User: A histidine, accompanied by two tyrosines, marks the site I am studying on ethyl tert-butyl ether degradation protein EthD from Sphingomonadaceae. The binder is a nanobody, numbered sequentially rather than by an antibody scheme.

Target: MARYLLLALNGPTSGEGDEETYNEWYRTTHLPDLLALDGIETAERFEVVMSNTQWPYVAAYTIETDDIDTLLQDMTDKPRPFSPTFDRSKSAFILARKLKD

Starting nanobody: QVQLVESGGGLVQAGGSLRLSCAASGFSIKVYGAAWYRQAPGKEREWVAAITATGRTTRYADSVKGRFTISRDNAKNTVYLQMNSLKPEDTAVYYCNVYLDLGDAGIQEYWGQGTQVTVSA

Co-folded model of the target and the binder:
Amino acid sequence: MARYLLLALNGPTSGEGDEETYNEWYRTTHLPDLLALDGIETAERFEVVMSNTQWPYVAAYTIETDDIDTLLQDMTDKPRPFSPTFDRSKSAFILARKLKD
Amino acid sequence: QVQLVESGGGLVQAGGSLRLSCAASGFSIKVYGAAWYRQAPGKEREWVAAITATGRTTRYADSVKGRFTISRDNAKNTVYLQMNSLKPEDTAVYYCNVYLDLGDAGIQEYWGQGTQVTVSA
Repeated sequence: MARYLLLALNGPTSGEGDEETYNEWYRTTHLPDLLALDGIETAERFEVVMSNTQWPYVAAYTIETDDIDTLLQDMTDKPRPFSPTFDRSKSAFILARKLKD
Repeated sequence: QVQLVESGGGLVQAGGSLRLSCAASGFSIKVYGAAWYRQAPGKEREWVAAITATGRTTRYADSVKGRFTISRDNAKNTVYLQMNSLKPEDTAVYYCNVYLDLGDAGIQEYWGQGTQVTVSA
């Protein structure tokens, strides 16, 4: 088993009420759906308070697996619907493996 | 450097066959879904075929179904398009595309530069 951190950097679309809809969808639908995947142990969201980037939110997932490639294949091959208030043009990610002691 | 390079295009008579290859270097395609697109002169790029990262599921545009077969060999880091019963209407530049879709983490996508396929009557 190895431990990983997946950070998803993203934000809502710019319409009135979009941010509220986007945050509710994330909380009530998206995070529970990801927590149901094998290997994802925790899922938490953070509002960015200081950054030299433009993304307003971070979703942080901790992962424990002996086969990260299978998780990535499952995510790519089994896409899930997204709220229309998720801004698909502004996203980035970091997938990192925990350093060994 | 990350690259996708298509090969196998050329001139062929109607009714003939070609096999396109798309070789990846600088990264492994095994976690990426893959697709072929084509663009004929004066037309918009159109989707032709797709295959899942595992290779388990394939999909085809109606215009090529039954004639074209997409496949992959993850050990060789390569995607293929077998094109049979070629028609003049299949004349186009064919592009390989691979994509990794991590949902809210976004999409990472690569395109090849294309290979010309010309089908003469």

How do they meet?

Expert: All structures and binding effects here are computed estimates that no experiment has checked. The nanobody's CDR1 and CDR2 loops lie against a target helix that includes Asp69, Gln73 and Asp77. From CDR3, Leu102 touches target Met75 and Phe93, while Asp104 reaches your histidine, His30, and its companions Tyr26 and Tyr61. Each design is compared with the baseline, the best design so far, initially this sequence.

User: What does A53H do in CDR2?

Expert: Predicted binding is far weaker. Binder Ala53 rests against target Gln73 and hydrogen-bonds through its backbone to Asp77. With histidine, no reliable binding arrangement emerges, perhaps because the ring is too bulky so near the helix. Alanine stays.

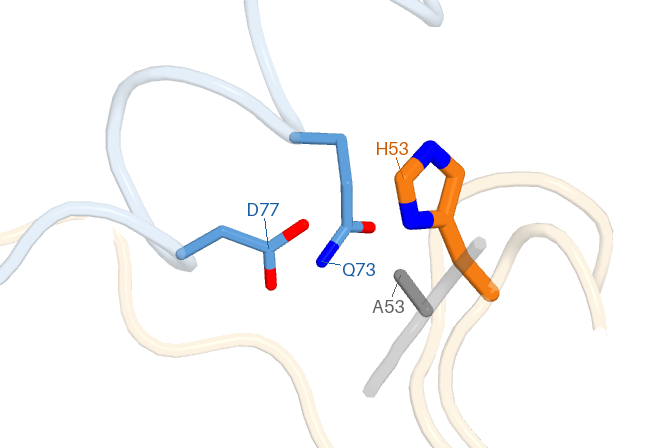
A53H beside target Gln73 and Asp77, with the old side chain gray, the new one orange and target residues blue. Only one of the repeated predictions is pictured each time, with dashes for its possible hydrogen bonds; the description keeps to bonds found in a majority of the models.

User: And D101F, in CDR3?

Expert: This design is expected to be a weaker binder, so it is set aside. Phe101 preserves the aspartate's backbone hydrogen bonding to target Thr76 and adds contact with Pro79 and Phe82. However, binder Val31 loses touch with target Gln73, and binder Thr54 loses a hydrogen bond to Asp77. Accommodating the ring may disturb the other loops.

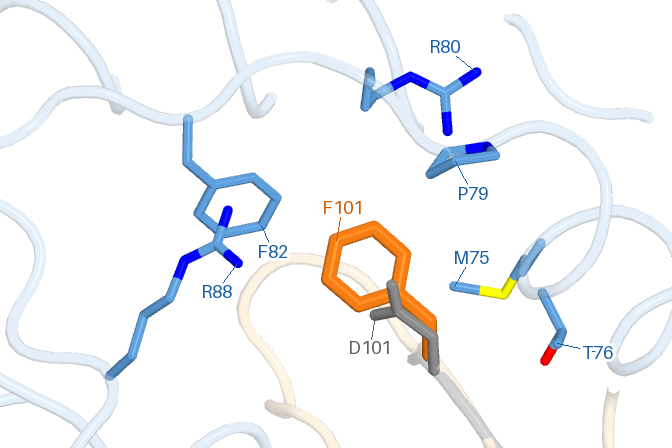
D101F with target Thr76, Pro79 and Phe82.

User: What about reversing a CDR1 charge with K30D?

Expert: Predicted affinity decreases sharply. Binder Lys30 forms a salt bridge with target Asp69 and a backbone hydrogen bond to Gln73, whereas Asp30 only grazes Gln73. Repulsion between the new carboxylate and Asp69 is a plausible cause. The baseline keeps lysine.

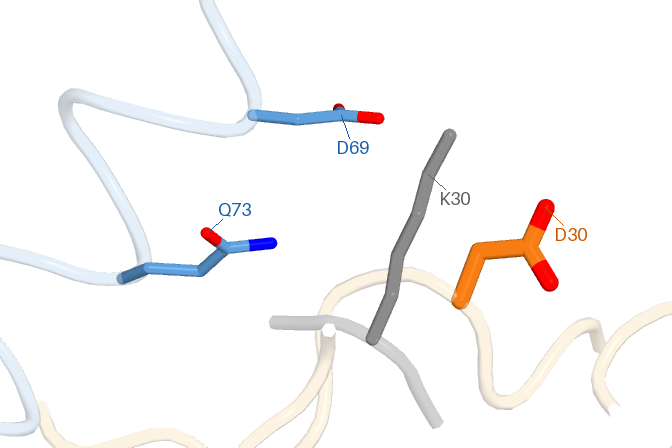
K30D with target Asp69 and Gln73.

User: How does R56G fare?

Expert: Predicted binding is stronger, and this design becomes the baseline. Neither arginine nor glycine at this CDR2 position makes a lasting contact with the target, so direct contacts at the position do not explain the gain.

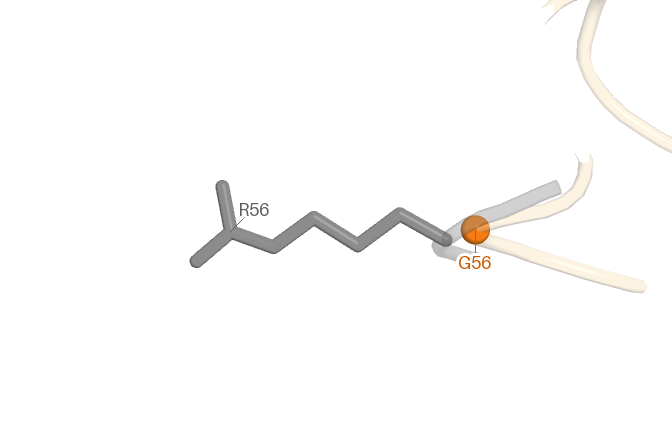
R56G, with no target residue near enough to draw.

User: With Gly56 in place, what does D101L do?

Expert: It is predicted to be severely damaging and is dropped. In this baseline, binder Asp101 also forms a salt bridge with target Arg88. Leucine retains the backbone bonding to Thr76 but cannot pair with that charge, and binder Leu102 loses contact with target Leu72. Since phenylalanine also fares poorly, against a baseline without that salt bridge, the position may more generally suit a small polar side chain.

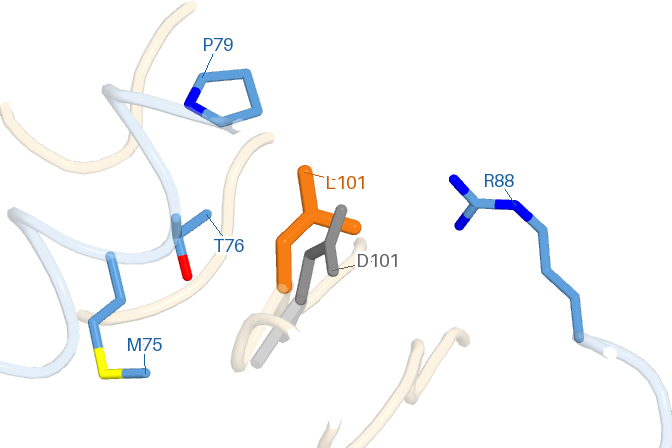
D101L with target Thr76 and Arg88.

User: What happens when D104G removes a CDR3 side chain?

Expert: Predicted affinity decreases. Binder Asp104 hydrogen-bonds to target Tyr26, His30 and Tyr61 and nestles against Phe82 and Phe86. Glycine keeps only the backbone bond to target Asn10. New backbone bonds appear elsewhere, from binder Val31 to Thr76 and binder Gly103 to His30, but they apparently cannot replace a carboxylate surrounded by hydrogen-bond donors. Aspartate remains.

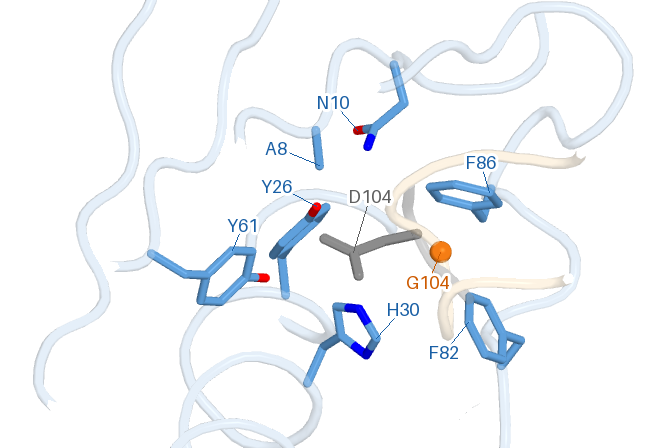
D104G with target Asn10, Tyr26, His30 and Tyr61.

User: And D104Y at the same position?

Expert: That design is expected to be a much weaker binder and is not kept. The model cannot place it convincingly on the target, so there are no new contacts to interpret. Tyrosine can form hydrogen bonds, but it is probably too long to sit where aspartate meets the target's histidine and tyrosines.

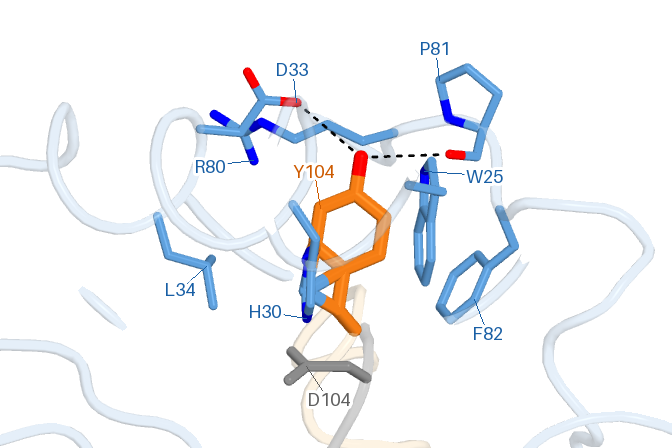
D104Y with target Trp25, His30, Leu34 and Phe82.

User: What is the effect of T52I in CDR2?

Expert: Predicted binding is weaker, so threonine stays. Both side chains lie against target Asp77, and the contacts reveal no clear cause. One possibility is that a hydroxyl makes a better neighbor for that charged residue than a pure hydrocarbon does.

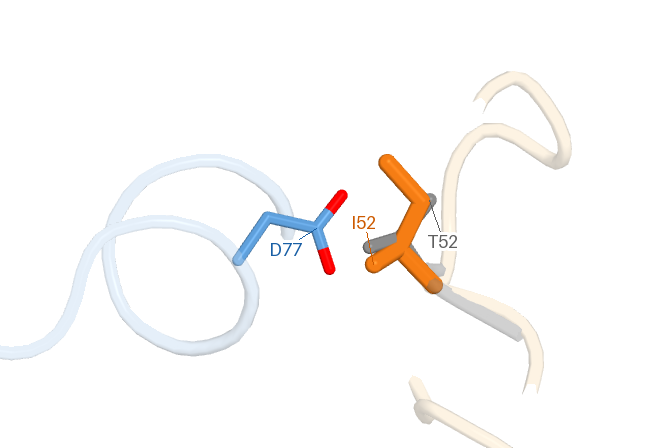
T52I beside target Asp77.

User: How about L100Y in CDR3?

Expert: Predicted affinity decreases steeply, and the baseline stands. Binder Leu100 only brushes target Leu72, Thr76 and Phe93. Tyrosine settles against Phe93, while binder Asp104 gains contact with target Ala8 and binder Ile107 with Arg88. These additions do not account for the loss, and they show that more contact need not mean a better design.

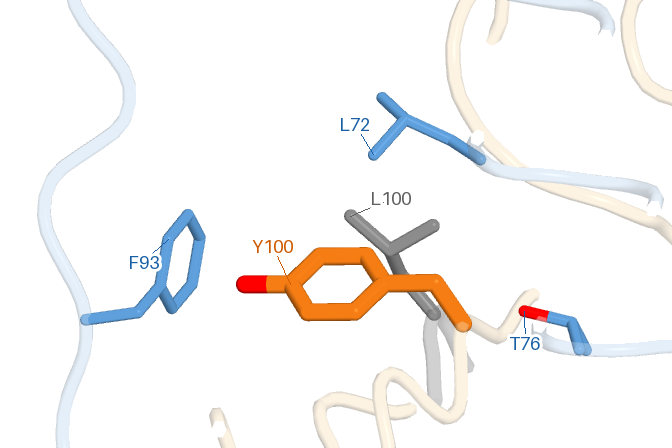
L100Y with target Leu72, Thr76 and Phe93.

User: What does the pair G33A/A53T do?

Expert: Together they are predicted to be advantageous, and both join Gly56 in the baseline. In CDR1, Ala33 skims the target helix much as glycine does. In CDR2, Thr53 keeps alanine's contacts, extends to target Thr76 and Asp77, and adds a side-chain hydrogen bond to Asp77, although binder Thr54 loses its backbone bond there. A compact hydroxyl-bearing residue may fit where histidine seems not to, but neither mutation is tested alone, so the credit belongs to the pair.

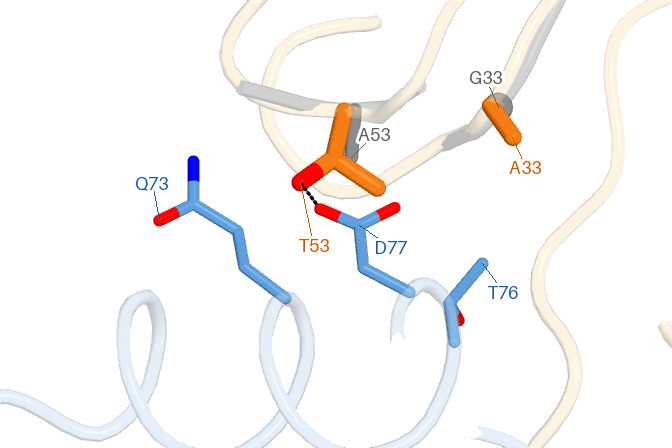
G33A/A53T with target Gln73, Thr76 and Asp77.

User: What about G103Y in CDR3?

Expert: Predicted affinity increases, and Tyr103 is carried forward. Glycine makes only glancing contact with target Phe82. The tyrosine lies among target His30, Leu34, Met75, Pro79, Arg80 and Phe82, and hydrogen-bonds to the backbones of Met75 and Lys78. The ring likely fills a partly hydrophobic hollow while the hydroxyl anchors it, outweighing losses such as the contact between binder Leu102 and target Leu72.

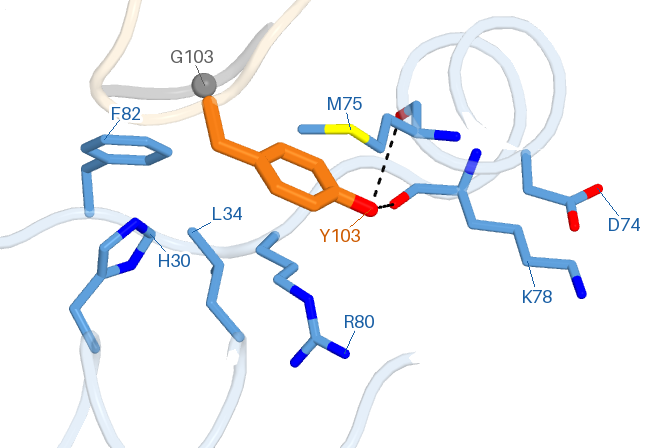
G103Y with target His30, Leu34, Met75, Lys78 and Phe82.

User: And G106R, further along that loop?

Expert: This mutation is predicted to be highly damaging, so glycine stays. Binder Gly106 lightly touches target Ser91, whereas arginine finds no stable partner and the nanobody shifts on the target. Binder Asp104 picks up contacts with target Arg80 and Pro81, but binder Tyr99 leaves Thr76 and binder Leu102 leaves Phe93. The loop may need glycine's small size or backbone flexibility here.

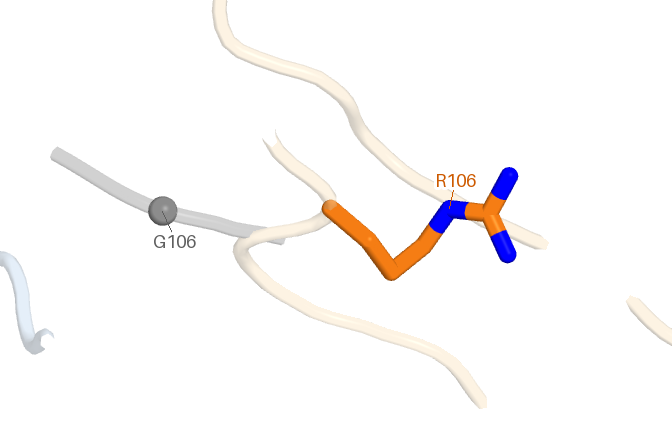
G106R, with the earlier binder superimposed on the new pose and no target residue near enough to draw.

User: What does Q108V change?

Expert: It is predicted to be tolerated, with essentially no change in affinity. Valine at this CDR3 position rests against target Phe93, which glutamine hardly reaches. The added hydrophobic contact brings no evident benefit, and the baseline keeps Gln108.

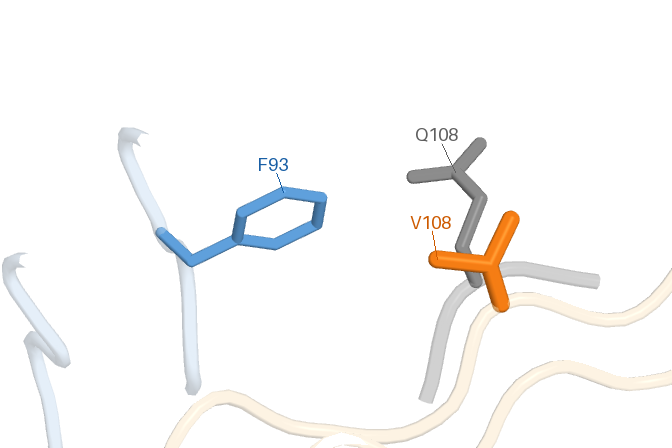
Q108V beside target Phe93.

User: Back in CDR1, how does K30S fare?

Expert: Predicted binding is about the same, and lysine is retained. Serine gives up the salt bridge to target Asp69 but preserves the backbone hydrogen bond to Gln73. The salt bridge therefore looks dispensable, which suggests that the K30D penalty comes from the negative charge or the lost backbone bond.

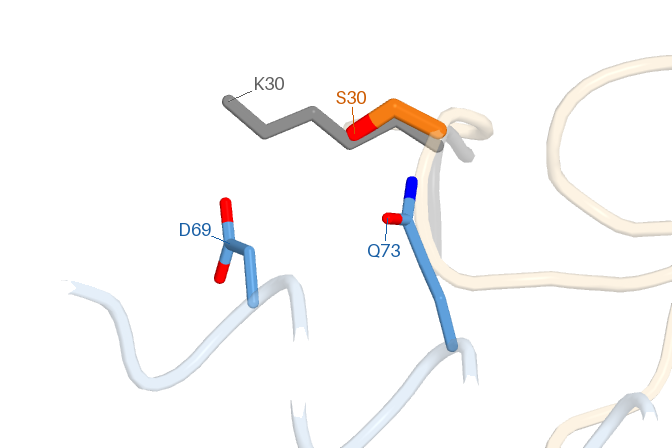
K30S with target Asp69 and Gln73.

User: What happens with L102E/Y103L?

Expert: The design is expected to be a far weaker binder and is discarded. In the baseline, binder Leu102 touches target Met75 and Phe93, and Tyr103 supplies both ring contacts and hydrogen bonds. The variant has no dependable modeled placement. A charge among hydrophobic neighbors and the loss of the tyrosine could each hurt, but their effects cannot be separated.

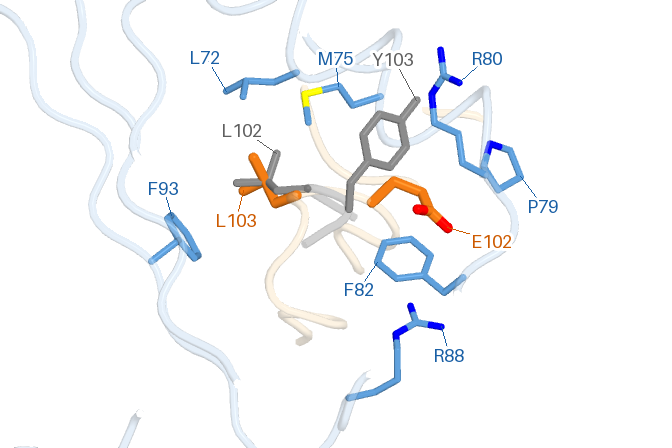
L102E/Y103L superimposed on the earlier design's pose, with target Met75, Pro79, Phe82 and Phe93.

User: And D104W?

Expert: Predicted binding is much weaker, so Asp104 stays. Tryptophan lies against target His30, Leu34 and Met75 but forfeits all of aspartate's hydrogen bonds, including the backbone bond to Asn10. Binder Tyr99 also loses contact with target Thr76. Taken with the glycine and tyrosine results, this suggests that losing the polar network is costly and that adding bulk costs more.

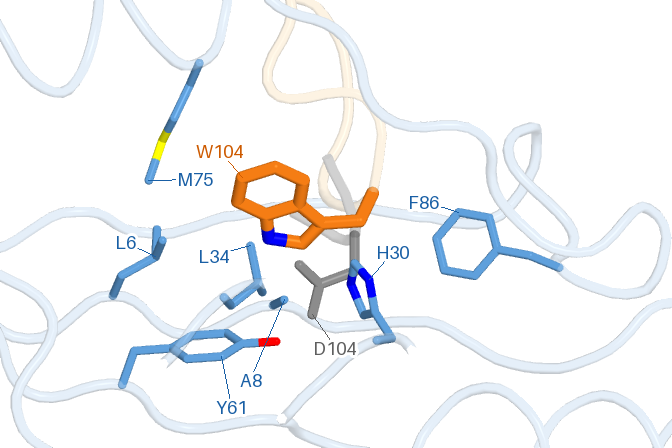
D104W with target His30, Leu34, Tyr61 and Met75.

User: Which design comes out best overall?

Expert: The one carrying G33A/A53T/R56G/G103Y. It is expected to be a much stronger binder than the starting nanobody, and its interface is modeled with confidence.

Its sequence: QVQLVESGGGLVQAGGSLRLSCAASGFSIKVYAAAWYRQAPGKEREWVAAITTTGGTTRYADSVKGRFTISRDNAKNTVYLQMNSLKPEDTAVYYCNVYLDLYDAGIQEYWGQGTQVTVSA

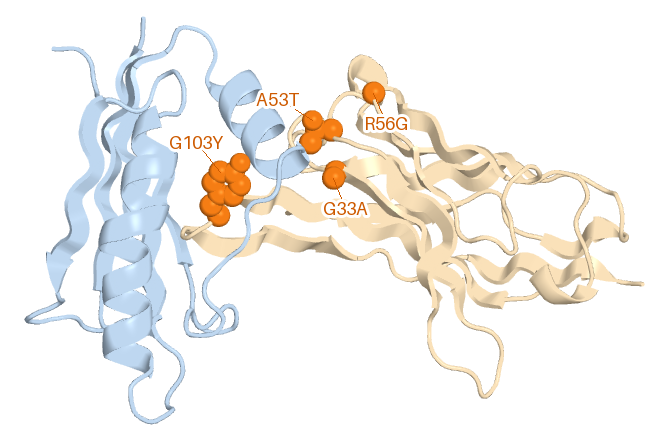
The whole final complex, with the target pale blue, the binder pale orange and side chains that differ from the start as orange spheres.

User: What does this target want from a binder?

Expert: The predictions favor an interface centered on neighboring CDR3 residues. Binder position 104 suits a short carboxylate that hydrogen-bonds to target Tyr26, His30 and Tyr61. Position 103 suits tyrosine, with its ring near target Leu34 and Phe82 and its hydroxyl reaching the target backbone. Leucine at 102 covers target Met75 and Phe93, though it is never changed alone, and aspartate at 101 is preferred over the hydrophobic replacements tried.

Along the helix, the predictions favor small polar side chains facing target Asp77: threonine at binder positions 52 and 53, the latter together with Ala33. Position 30 accepts lysine or serine, and glycine is preferred to arginine at 56 for reasons that remain unclear.

They disfavor a negative charge facing target Asp69, large rings at binder positions 53, 100, 101 and 104, and arginine at 106. Added bulk seems to help where there is room for it and its polar groups find partners.